Interviewer: What chemical problem does this site pose?

Designer: The target is a helicase C-terminal domain-containing protein from rosids. Its site mixes a greasy patch (Leu47, Met57, Ile58, Tyr75) with charged neighbours: Arg40, Arg56 and Arg64 on one side of the ledger, Asp43, Glu59 and Asp61 on the other. A binder must cover the grease and still answer the charges.

Interviewer: Here are the sequences, each numbered straight along the chain as shown. The binder is a nanobody.

Target: MLLSFQQSSVPLLFKTAERLLQVRGRGKCKFILAYVSRARSMDTLILDEASRHGMRMIEVDGTRSVVGNLQGVIYEITLN

Starting binder: QVQLQESGGGLVQAGGSLRLSCAASGRTRSIFLMGWFRQAPGKEREFVAAIAWIMSYTKYVDSVKGRFTISRDNSKNTVYLEMNSLKPEDTAVYYCGARKEYNPFSRDKPYVDYWGQGTQVTVSS

The two are predicted to dock like this:
């Protein structure tokens, strides 16, 4: 099933992720984001929100794939 | 674990063009960003341009906007810097850099995990 992901939902997603990571974040708790790069504006918003919440992003090794004509990847996201 | 090899430097007249290449090898799947930096004699190494490996993200220092274009070919693990309208002030050793993560502390001053050896660009007046 393809989910339509509105840009307006990204800030709330990252706010929720930050709160969950803070509650359980001692040690190496991680937010796992499976992402398909579809649009420059969404790519920019994802990176801007990670930065605004003090988050690091690292690609999970071996997860690059082609989904249709688009590039998919899994990111690990942690608090800084 | 990641090796970077720059090429394409040289001597060019002002107003001319060069294309730099940076080939990455080793554990390149860990790379989040790649970019170009330059160092003129007696000066600190400065940021020139960066590109994300998956996302559509590029950034340039103001002094090169409109003249330089960064691009990538993921099938060749290679990043390019097209340099047009070159000026004597662009003379420097150009270094390729790679970074494993997107990190908010380095958003405006990117830290680099792996460096290349550098390629000389000389722009004569």
């Amino acid at each position: 099933m393809l989910l339509s992901f509105q840009q307006s939902s990204v800030p709330l997603l990252f706010k929720t992720a930050e709160r969950l990571l803070q509650v359980r974040g001692r040690g190496k708790c991680k937010f796992i984001l499976a992402y398909v790069s579809r649009a420059r504006s969404m790519d920019t918003l994802i990176l801007d929100e990670a930065s605004r919440h003090g988050m690091r992003m690292i690609e999970v090794d071996g997860t690059r794939s082609v989904v249709g004509n688009l590039q998919g990847v899994i990111y690990e996201i942690t608090l800084n | 674990q990641v090796q970077l090899q720059e090429s394409g430097g040289g001597l060019v007249q002002a107003g001319g063009s060069l294309r730099l290449s940076c080939a990455a090898s080793g554990r390149t799947r860990s790379i989040f960003l790649m970019g170009w930096f330059r160092q003129a004699p007696g000066k600190e190494r400065e940021f020139v341009a960066a590109i994300a490996w998956i996302m559509s993200y590029t950034k340039y220092v103001d002094s090169v906007k409109g003249r330089f274009t960064i691009s990538r070919d993921n099938s060749k693990n290679t990043v390019y810097l097209e340099m047009n309208s070159l000026k004597p002030e662009d003379t420097a050793v150009y270094y390729c850099g790679a970074r494993k993560e997107y990190n908010p502390f380095s958003r405006d001053k990117p830290y680099v995990d792996y460096w290349g050896q550098g390629t000389q660009v000389t722009v004569s007046s």

Interviewer: How is each change judged?

Designer: Nothing here is measured at the bench; the structures are computed, and each verdict rests on how a structure prediction model rates the interface. The starting binder is the first incumbent.

Interviewer: The first step combines R29L, I54T, S56R and Y102N. What do the old residues do?

Designer: In CDR1, Arg29 only grazes the target. In CDR2, Ile54 lies on the target's Arg64 and Gln71, while Ser56 touches Arg40 and its backbone hydrogen-bonds to Asp43. In CDR3, Tyr102 covers Leu47, Ala50, Ser51 and Met57, its side chain bonds to Leu47's backbone, and its own backbone pairs with Met57's. The variant is far less likely to bind, by the model, so the incumbent stays. No dependable docked arrangement emerges, so there are no new contacts to read. Perhaps Asn102 is too small and polar to replace the aromatic ring.

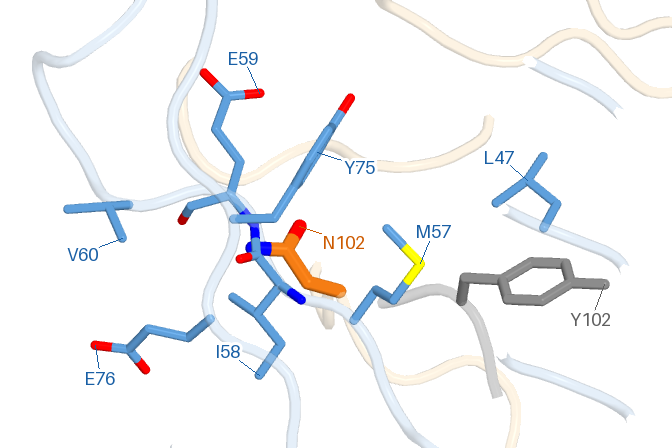
Y102N laid onto the earlier design's pose, near the target's Leu47, Met57, Ile58 and Tyr75, with the old side chain gray, the new one orange and target residues blue. Only one of the repeated predictions is pictured each time, with dashes for its possible hydrogen bonds; the discussion ignores those that don't recur across predictions.

Interviewer: Next, R29S, I54L, M55G and P104G go onto the same incumbent.

Designer: Met55, in CDR2, fills space among the target's Tyr35, Asp43, Ile46, Leu47 and Tyr75. Pro104, in CDR3, rests on Ser51, Gly54, Met55 and Asn80. By the model, this version is about as likely to bind as the incumbent, which stays. Ser29 hydrogen-bonds to Asp61, Leu54 shifts to Tyr35 and Ser37, and Gly55 holds nothing steadily. Phe32 also gains contact with Ile58 and Glu59, which may offset the lost Met55 side chain.

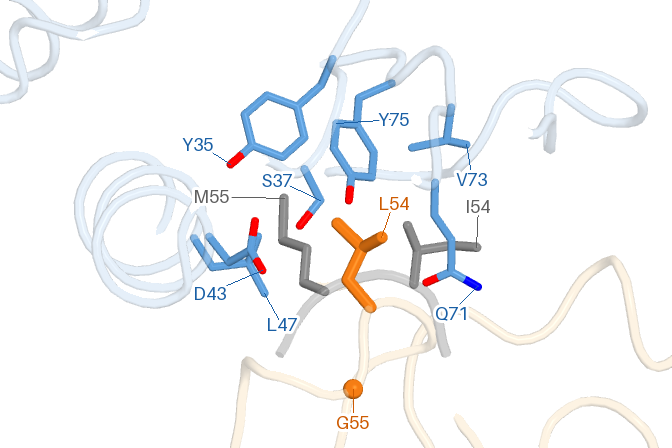
I54L and M55G near the target's Tyr35, Ser37, Leu47, Val73 and Tyr75.

Interviewer: What about I54L, Y57W, P104I and F105L?

Designer: Tyr57 packs against the target's Leu47, and Phe105 against Asn80; Ile54 and Pro104 sit as before. There is no real shift: the variant is about as likely to bind, by the model, and the incumbent stays. Leu54 keeps Arg64 and Gln71 and adds Val73, Trp57 keeps Leu47, Ile104 keeps only Ser51, and Leu105 keeps Asn80. These are mostly greasy-for-greasy swaps, which may be why little moves.

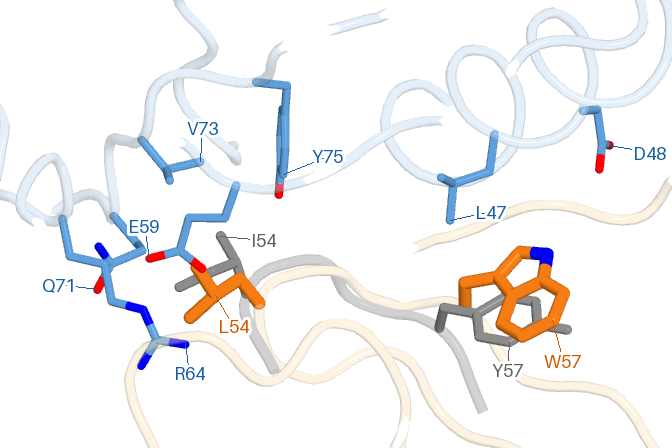
I54L and Y57W near the target's Leu47, Arg64, Gln71 and Val73.

Interviewer: Then F32G, Y57E, N103R and F105Y.

Designer: Phe32, in CDR1, covers the target's Leu47, Met57 and Tyr75. Asn103, in CDR3, lies on Arg56. With all four in place the binder is less likely to bind, by the model, so the incumbent holds. The docking is too uncertain to show new contacts. One plausible cost is Arg103 meeting Arg56, like charge against like.

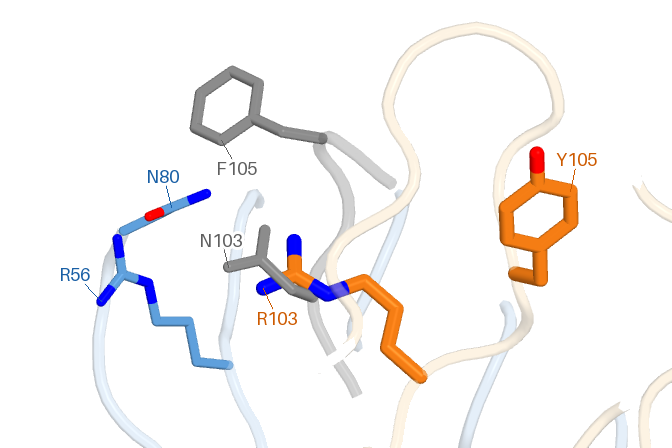
F105Y and N103R laid onto the earlier design's pose, near the target's Arg56 and Asn80.

Interviewer: R29F, Y57N, Y102V and P104I come next.

Designer: Tyr57 holds the target's Leu47, Tyr102 spans Leu47 to Met57, Pro104 leans on Ser51 and its neighbours, and Arg29 does little. By the model, the result is less likely to bind; the incumbent stays. Again the predicted placement is unreliable. Val102 has no ring to cover the patch, a likely contributor.

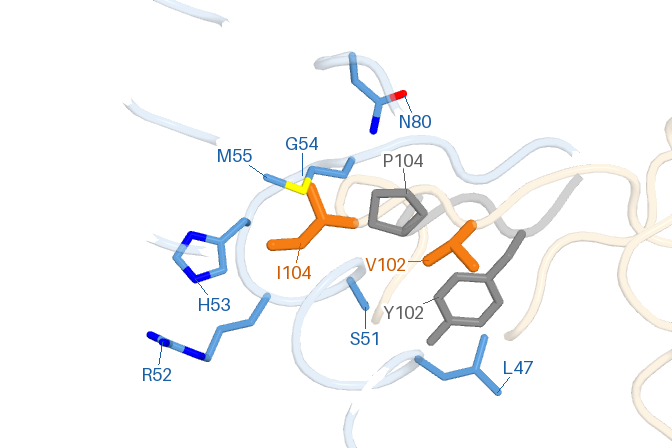
Y102V and P104I near the target's Leu47, Ser51, Met55 and Asn80.

Interviewer: And F32L, Y102N, P104K with R107V?

Designer: Phe32 and Tyr102 both cover the target's Leu47 and Met57, Pro104 sits by Ser51, and Arg107, also in CDR3, hydrogen-bonds to Ser51. This one is less likely to bind, by the model, and is dropped. No trustworthy contacts replace the old ones. Val107 cannot make a side-chain hydrogen bond, which may be part of the loss.

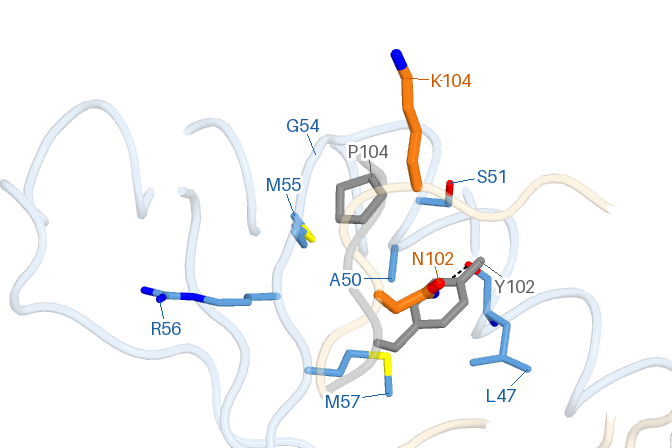
Y102N and P104K near the target's Leu47, Ser51, Met55 and Met57.

Interviewer: The next step is F32R, I54Q and P104M.

Designer: The incumbent has Phe32 on the target's greasy patch, Ile54 on Arg64 and Gln71, and Pro104 near Ser51 and Asn80. Binding becomes far less likely, by the model, and the incumbent stays. The model cannot place the variant convincingly. Arg32 would bring a charge to a greasy spot, a probable penalty.

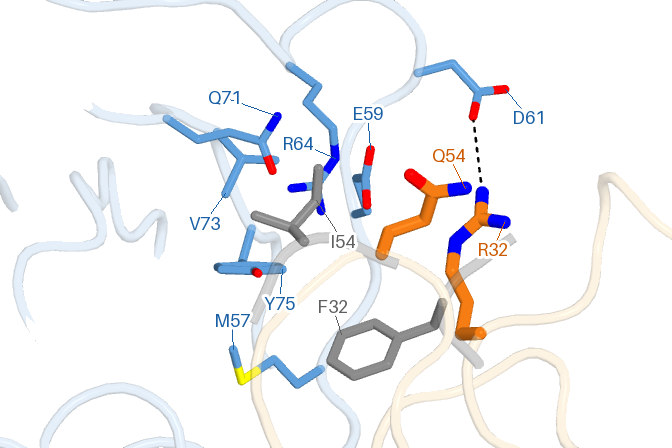
I54Q and F32R near the target's Met57, Arg64, Gln71 and Tyr75.

Interviewer: R29E, F32Y and Y102K: one of these keeps an aromatic ring.

Designer: Yes, Tyr32 does, where Phe32 meets Leu47, Met57 and Tyr75 of the target. Arg29 is near Glu59 and Asp61, and Tyr102 covers Leu47 and Met57. The trio is far less likely to bind, by the model; the incumbent is unchanged. No firm interface forms. Glu29 may be repelled by those two target acids.

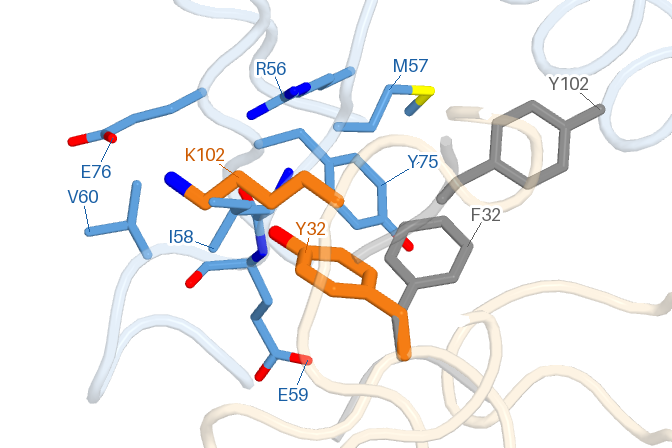
Y102K and F32Y laid onto the earlier design's pose, near the target's Met57, Ile58, Glu59 and Tyr75.

Interviewer: I31P, F32L, P104R and R107A?

Designer: Ile31, in CDR1, uses its backbone to hydrogen-bond with the target's Arg64. Phe32 covers the patch, Pro104 touches Ser51 and Asn80, and Arg107 bonds to Ser51. By the model, this combination is less likely to bind, so it goes no further. New contacts cannot be assigned. Ala107 loses the hydrogen-bonding side chain, one possible cause among four.

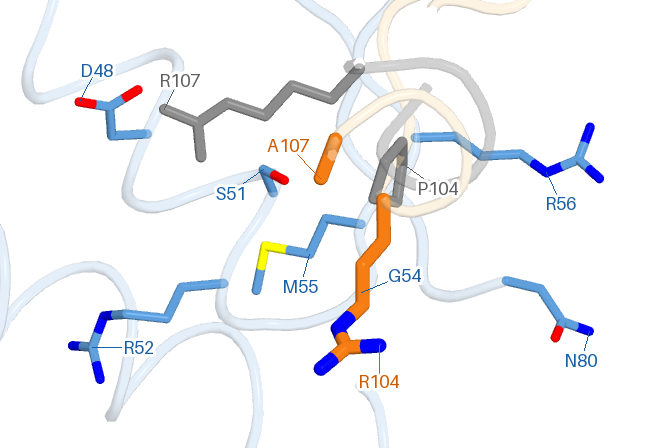
P104R and R107A near the target's Asp48, Ser51, Met55 and Asn80.

Interviewer: Now R29S, S56L and P104A.

Designer: Arg29 grazes the target's acids, Ser56 touches Arg40 with a backbone bond to Asp43, and Pro104 rests on Ser51, Gly54, Met55 and Asn80. The variant is more likely to bind, by the model, and becomes the incumbent. Ser29 hydrogen-bonds to Asp61. Leu56 covers Ala39 and Arg40, its backbone bonding to Arg40 and Asp43. Ala104 keeps Ser51, and Glu101 now forms a salt bridge with Arg56. Leu56's larger greasy surface may help, but the three changes are not separated.

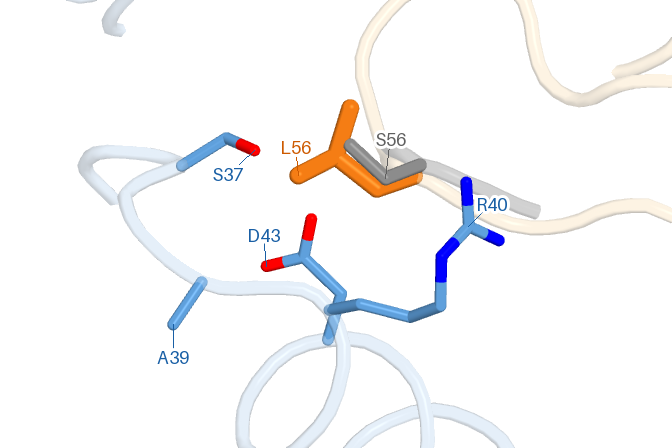
S56L near the target's Ser37, Ala39, Arg40 and Asp43.

Interviewer: On that new incumbent, R27G, F32Y, Y102M and A104I.

Designer: Arg27, in CDR1, makes a salt bridge with the target's Asp61. Phe32 still covers the patch, Tyr102 now also hydrogen-bonds to Ser51, and Ala104 packs there too. The combined variant is far less likely to bind, by the model; the incumbent remains. Its docking is unresolved. Gly27 gives up the charge that answers Asp61, a reasonable suspect.

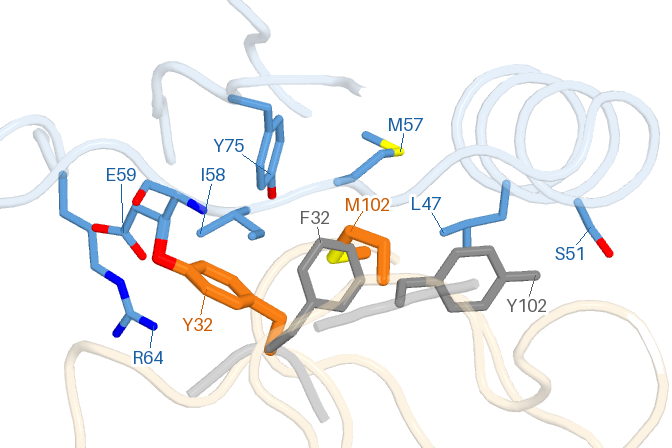
Y102M and F32Y near the target's Leu47, Ser51, Met57 and Tyr75.

Interviewer: M55N, E101D, N103Y and R107Q?

Designer: Met55 fills the pocket around the target's Leu47 and Tyr75. Glu101 pairs with Arg56, Asn103 lies on that same arginine, and Arg107 now pairs with Asp48. By the model, binding is far less likely, and the incumbent stays. No settled contacts appear. Gln107 is uncharged, so the salt bridge to Asp48 is gone, perhaps at a cost.

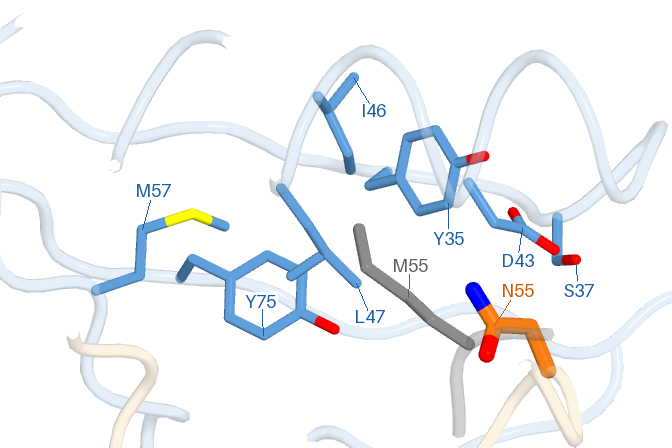
M55N near the target's Tyr35, Asp43, Leu47 and Tyr75.

Interviewer: Then S29Y, I31Y and E101D.

Designer: Ser29 hydrogen-bonds to the target's Asp61, Ile31 barely reaches Glu59 and Arg64, and Glu101 holds Arg56. Far less likely to bind, by the model, the variant is set aside. Its position on the target is unclear. Asp101 keeps the charge but is shorter, so it may reach Arg56 less well.

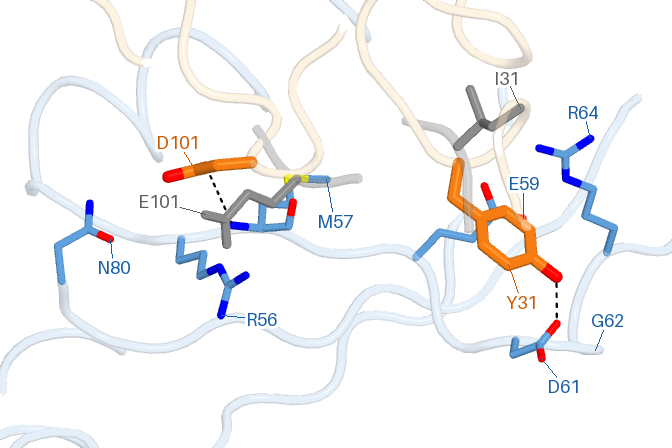
E101D and I31Y near the target's Arg56, Glu59, Asp61 and Arg64.

Interviewer: F32D, L56S, Y102H and A104T?

Designer: Phe32 and Tyr102 cover the target's Leu47 and Met57, Leu56 lies over Ala39 and Arg40, and Ala104 touches Ser51. This step leaves the binder far less likely to bind, by the model, and the incumbent in place. Nothing reliable can be said of new contacts. Asp32 would put a negative charge against the greasy patch, a likely burden.

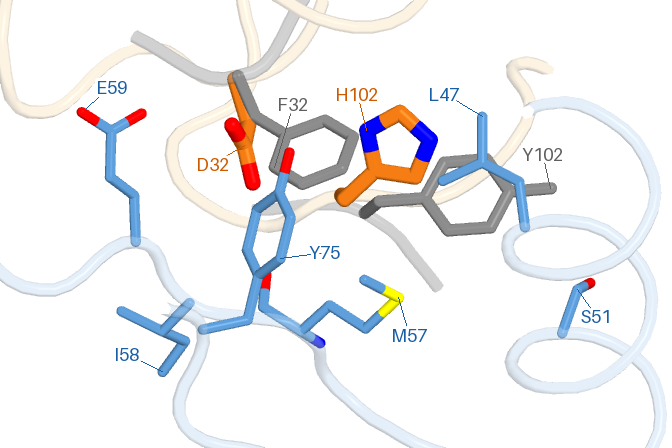
Y102H and F32D near the target's Leu47, Ser51, Met57 and Tyr75.

Interviewer: R27Y, T28I, L56I and Y102T come next.

Designer: Arg27 pairs with the target's Asp61, Thr28's backbone bonds to Arg64, Leu56 covers Ala39 and Arg40, and Tyr102 sits on Leu47 and Met57. By the model, the set is far less likely to bind, and the incumbent stays. The interface is not defined. Thr102 is small and ringless, which may leave the patch exposed.

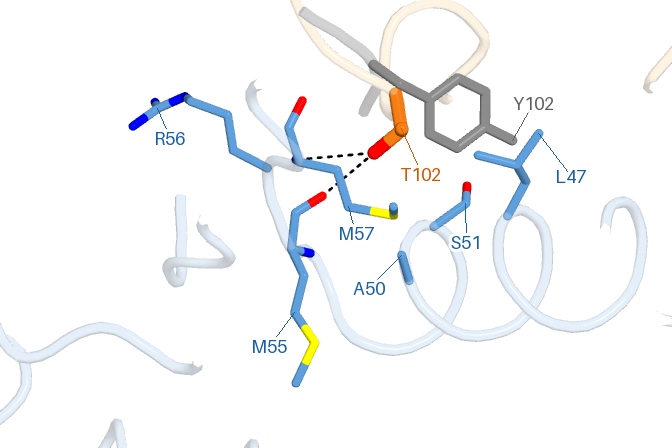
Y102T near the target's Leu47, Ala50, Ser51 and Met57.

Interviewer: What of F32R, L56I, T58Y and A104T?

Designer: Phe32 and Leu56 hold their usual places, Thr58 in CDR2 only brushes the target's Arg40, and Ala104 meets Ser51. The outcome is a binder far less likely to bind, by the model, so the incumbent is kept. No credible new contacts follow. Charged Arg32 is again poorly matched to a greasy surface, though its partners may matter too.

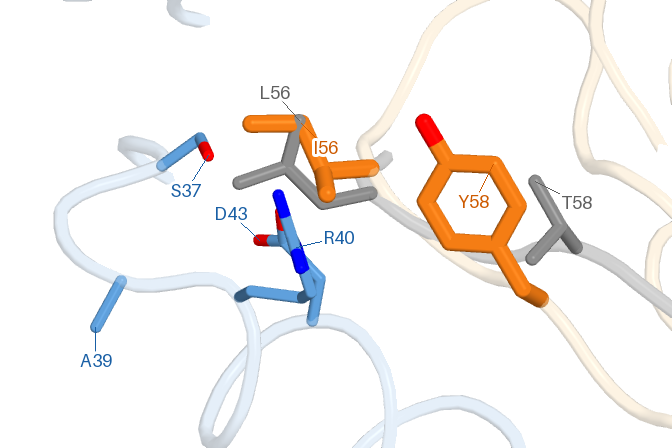
L56I and T58Y near the target's Ser37, Ala39, Arg40 and Asp43.

Interviewer: W53R, L56D and R107E shift several charges.

Designer: Trp53, in CDR2, lies on the target's Arg64; Leu56 covers Ala39 and Arg40; Arg107 pairs with Asp48. The variant is less likely to bind, by the model, and the incumbent stays. This time contacts are visible: Asp56 keeps Arg40 and the backbone bond to Asp43 but loses Ala39, and Glu107 holds nothing steadily. Arg53 sits close to Arg64, so like charges probably repel.

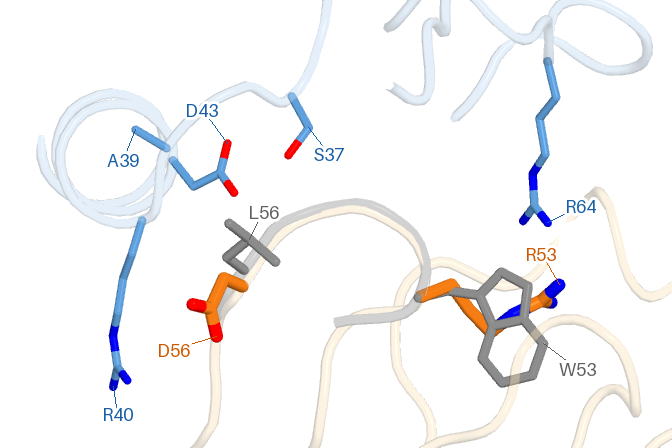
L56D and W53R near the target's Ala39, Arg40, Asp43 and Arg64.

Interviewer: A52P, W53M, I54S and Y102F?

Designer: Ala52 has no steady partner. Trp53 lies on the target's Arg64, Ile54 on Arg64, Gln71 and Val73, and Tyr102 covers Leu47 and Met57 while hydrogen-bonding to Leu47's backbone and to Ser51. By the model, the new version is far more likely to bind and takes over as the incumbent. Met53 keeps Arg64, Ser54 hydrogen-bonds to Glu59 and touches Val73, and Pro52 just reaches Leu47. Phe102 loses the side-chain hydrogen bonds but keeps Leu47, Met57 and the backbone pairing. A ring without a hydroxyl may suit this greasy spot, though no single change can claim the gain.

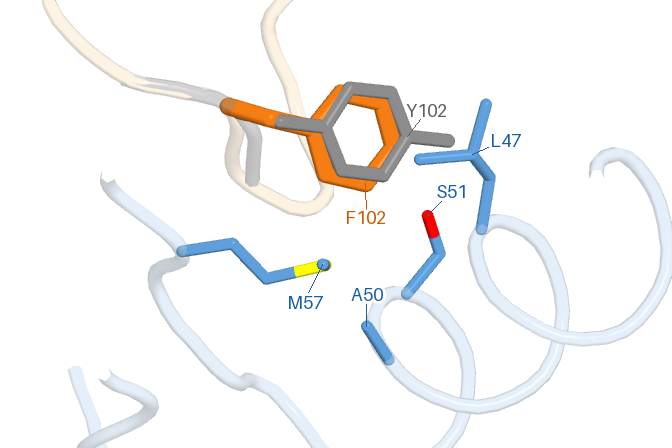
Y102F near the target's Leu47, Ala50, Ser51 and Met57.

Interviewer: And N103T, F105N and P110R on this incumbent?

Designer: Asn103 lies on the target's Arg56, while Phe105 and Pro110 have no steady contact. The variant is about as likely to bind, by the model, so the incumbent stays. Thr103 keeps Arg56, and the other two still touch nothing firmly. Changes away from the contacts would be expected to matter little.

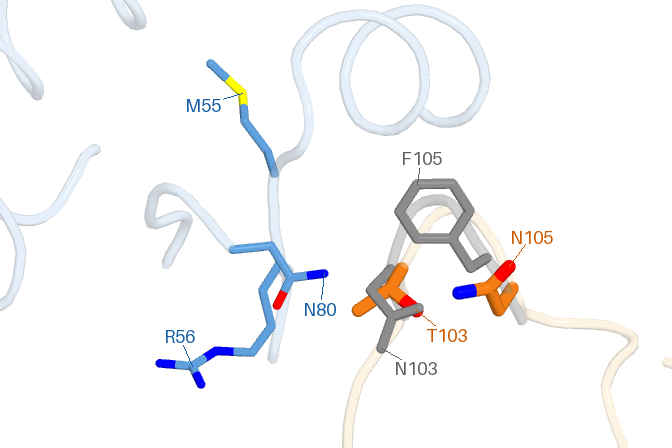
N103T and F105N near the target's Met55, Arg56 and Asn80.

Interviewer: Which design stands at the end?

Designer: The one carrying R29S, A52P, W53M, I54S, S56L, Y102F and P104A. It is far more likely to bind than the starting binder, by the model.

Final binder: QVQLQESGGGLVQAGGSLRLSCAASGRTSSIFLMGWFRQAPGKEREFVAAIPMSMLYTKYVDSVKGRFTISRDNSKNTVYLEMNSLKPEDTAVYYCGARKEFNAFSRDKPYVDYWGQGTQVTVSS

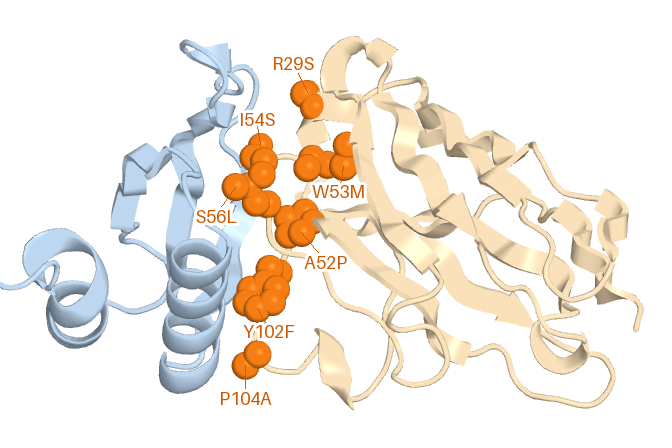
The whole final complex, target pale blue and binder pale orange, with the side chains that differ from the start as orange spheres.

Interviewer: So what does this target want from a binder?

Designer: The predictions favor aromatic cover over Leu47 and Met57: Phe at 32 and Phe at 102. Every replacement tried at 32, even Tyr, sits in a losing set, as do the small, flexible or charged ones at 102. Around that core they favor matched charges: Arg27 facing Asp61, and Glu101 facing Arg56, where the shorter Asp appears only in losing sets. Ser29 and Ser54 offer small polar contacts to Asp61 and Glu59.

In CDR2, Leu56 suits Ala39 and Arg40, and Met53 suits Arg64. Met55 fills the space by Leu47 and Tyr75, yet Gly55 is tolerated in one combination, so its need is less certain. Position 104 favors something small, such as Ala, beside Ser51. Positions 103 and 105 accept some swaps.

What to avoid is charge on the greasy patch, and arginine near Arg56 or Arg64. Most changes come in groups, so these are leanings of the model, not proven rules for each residue.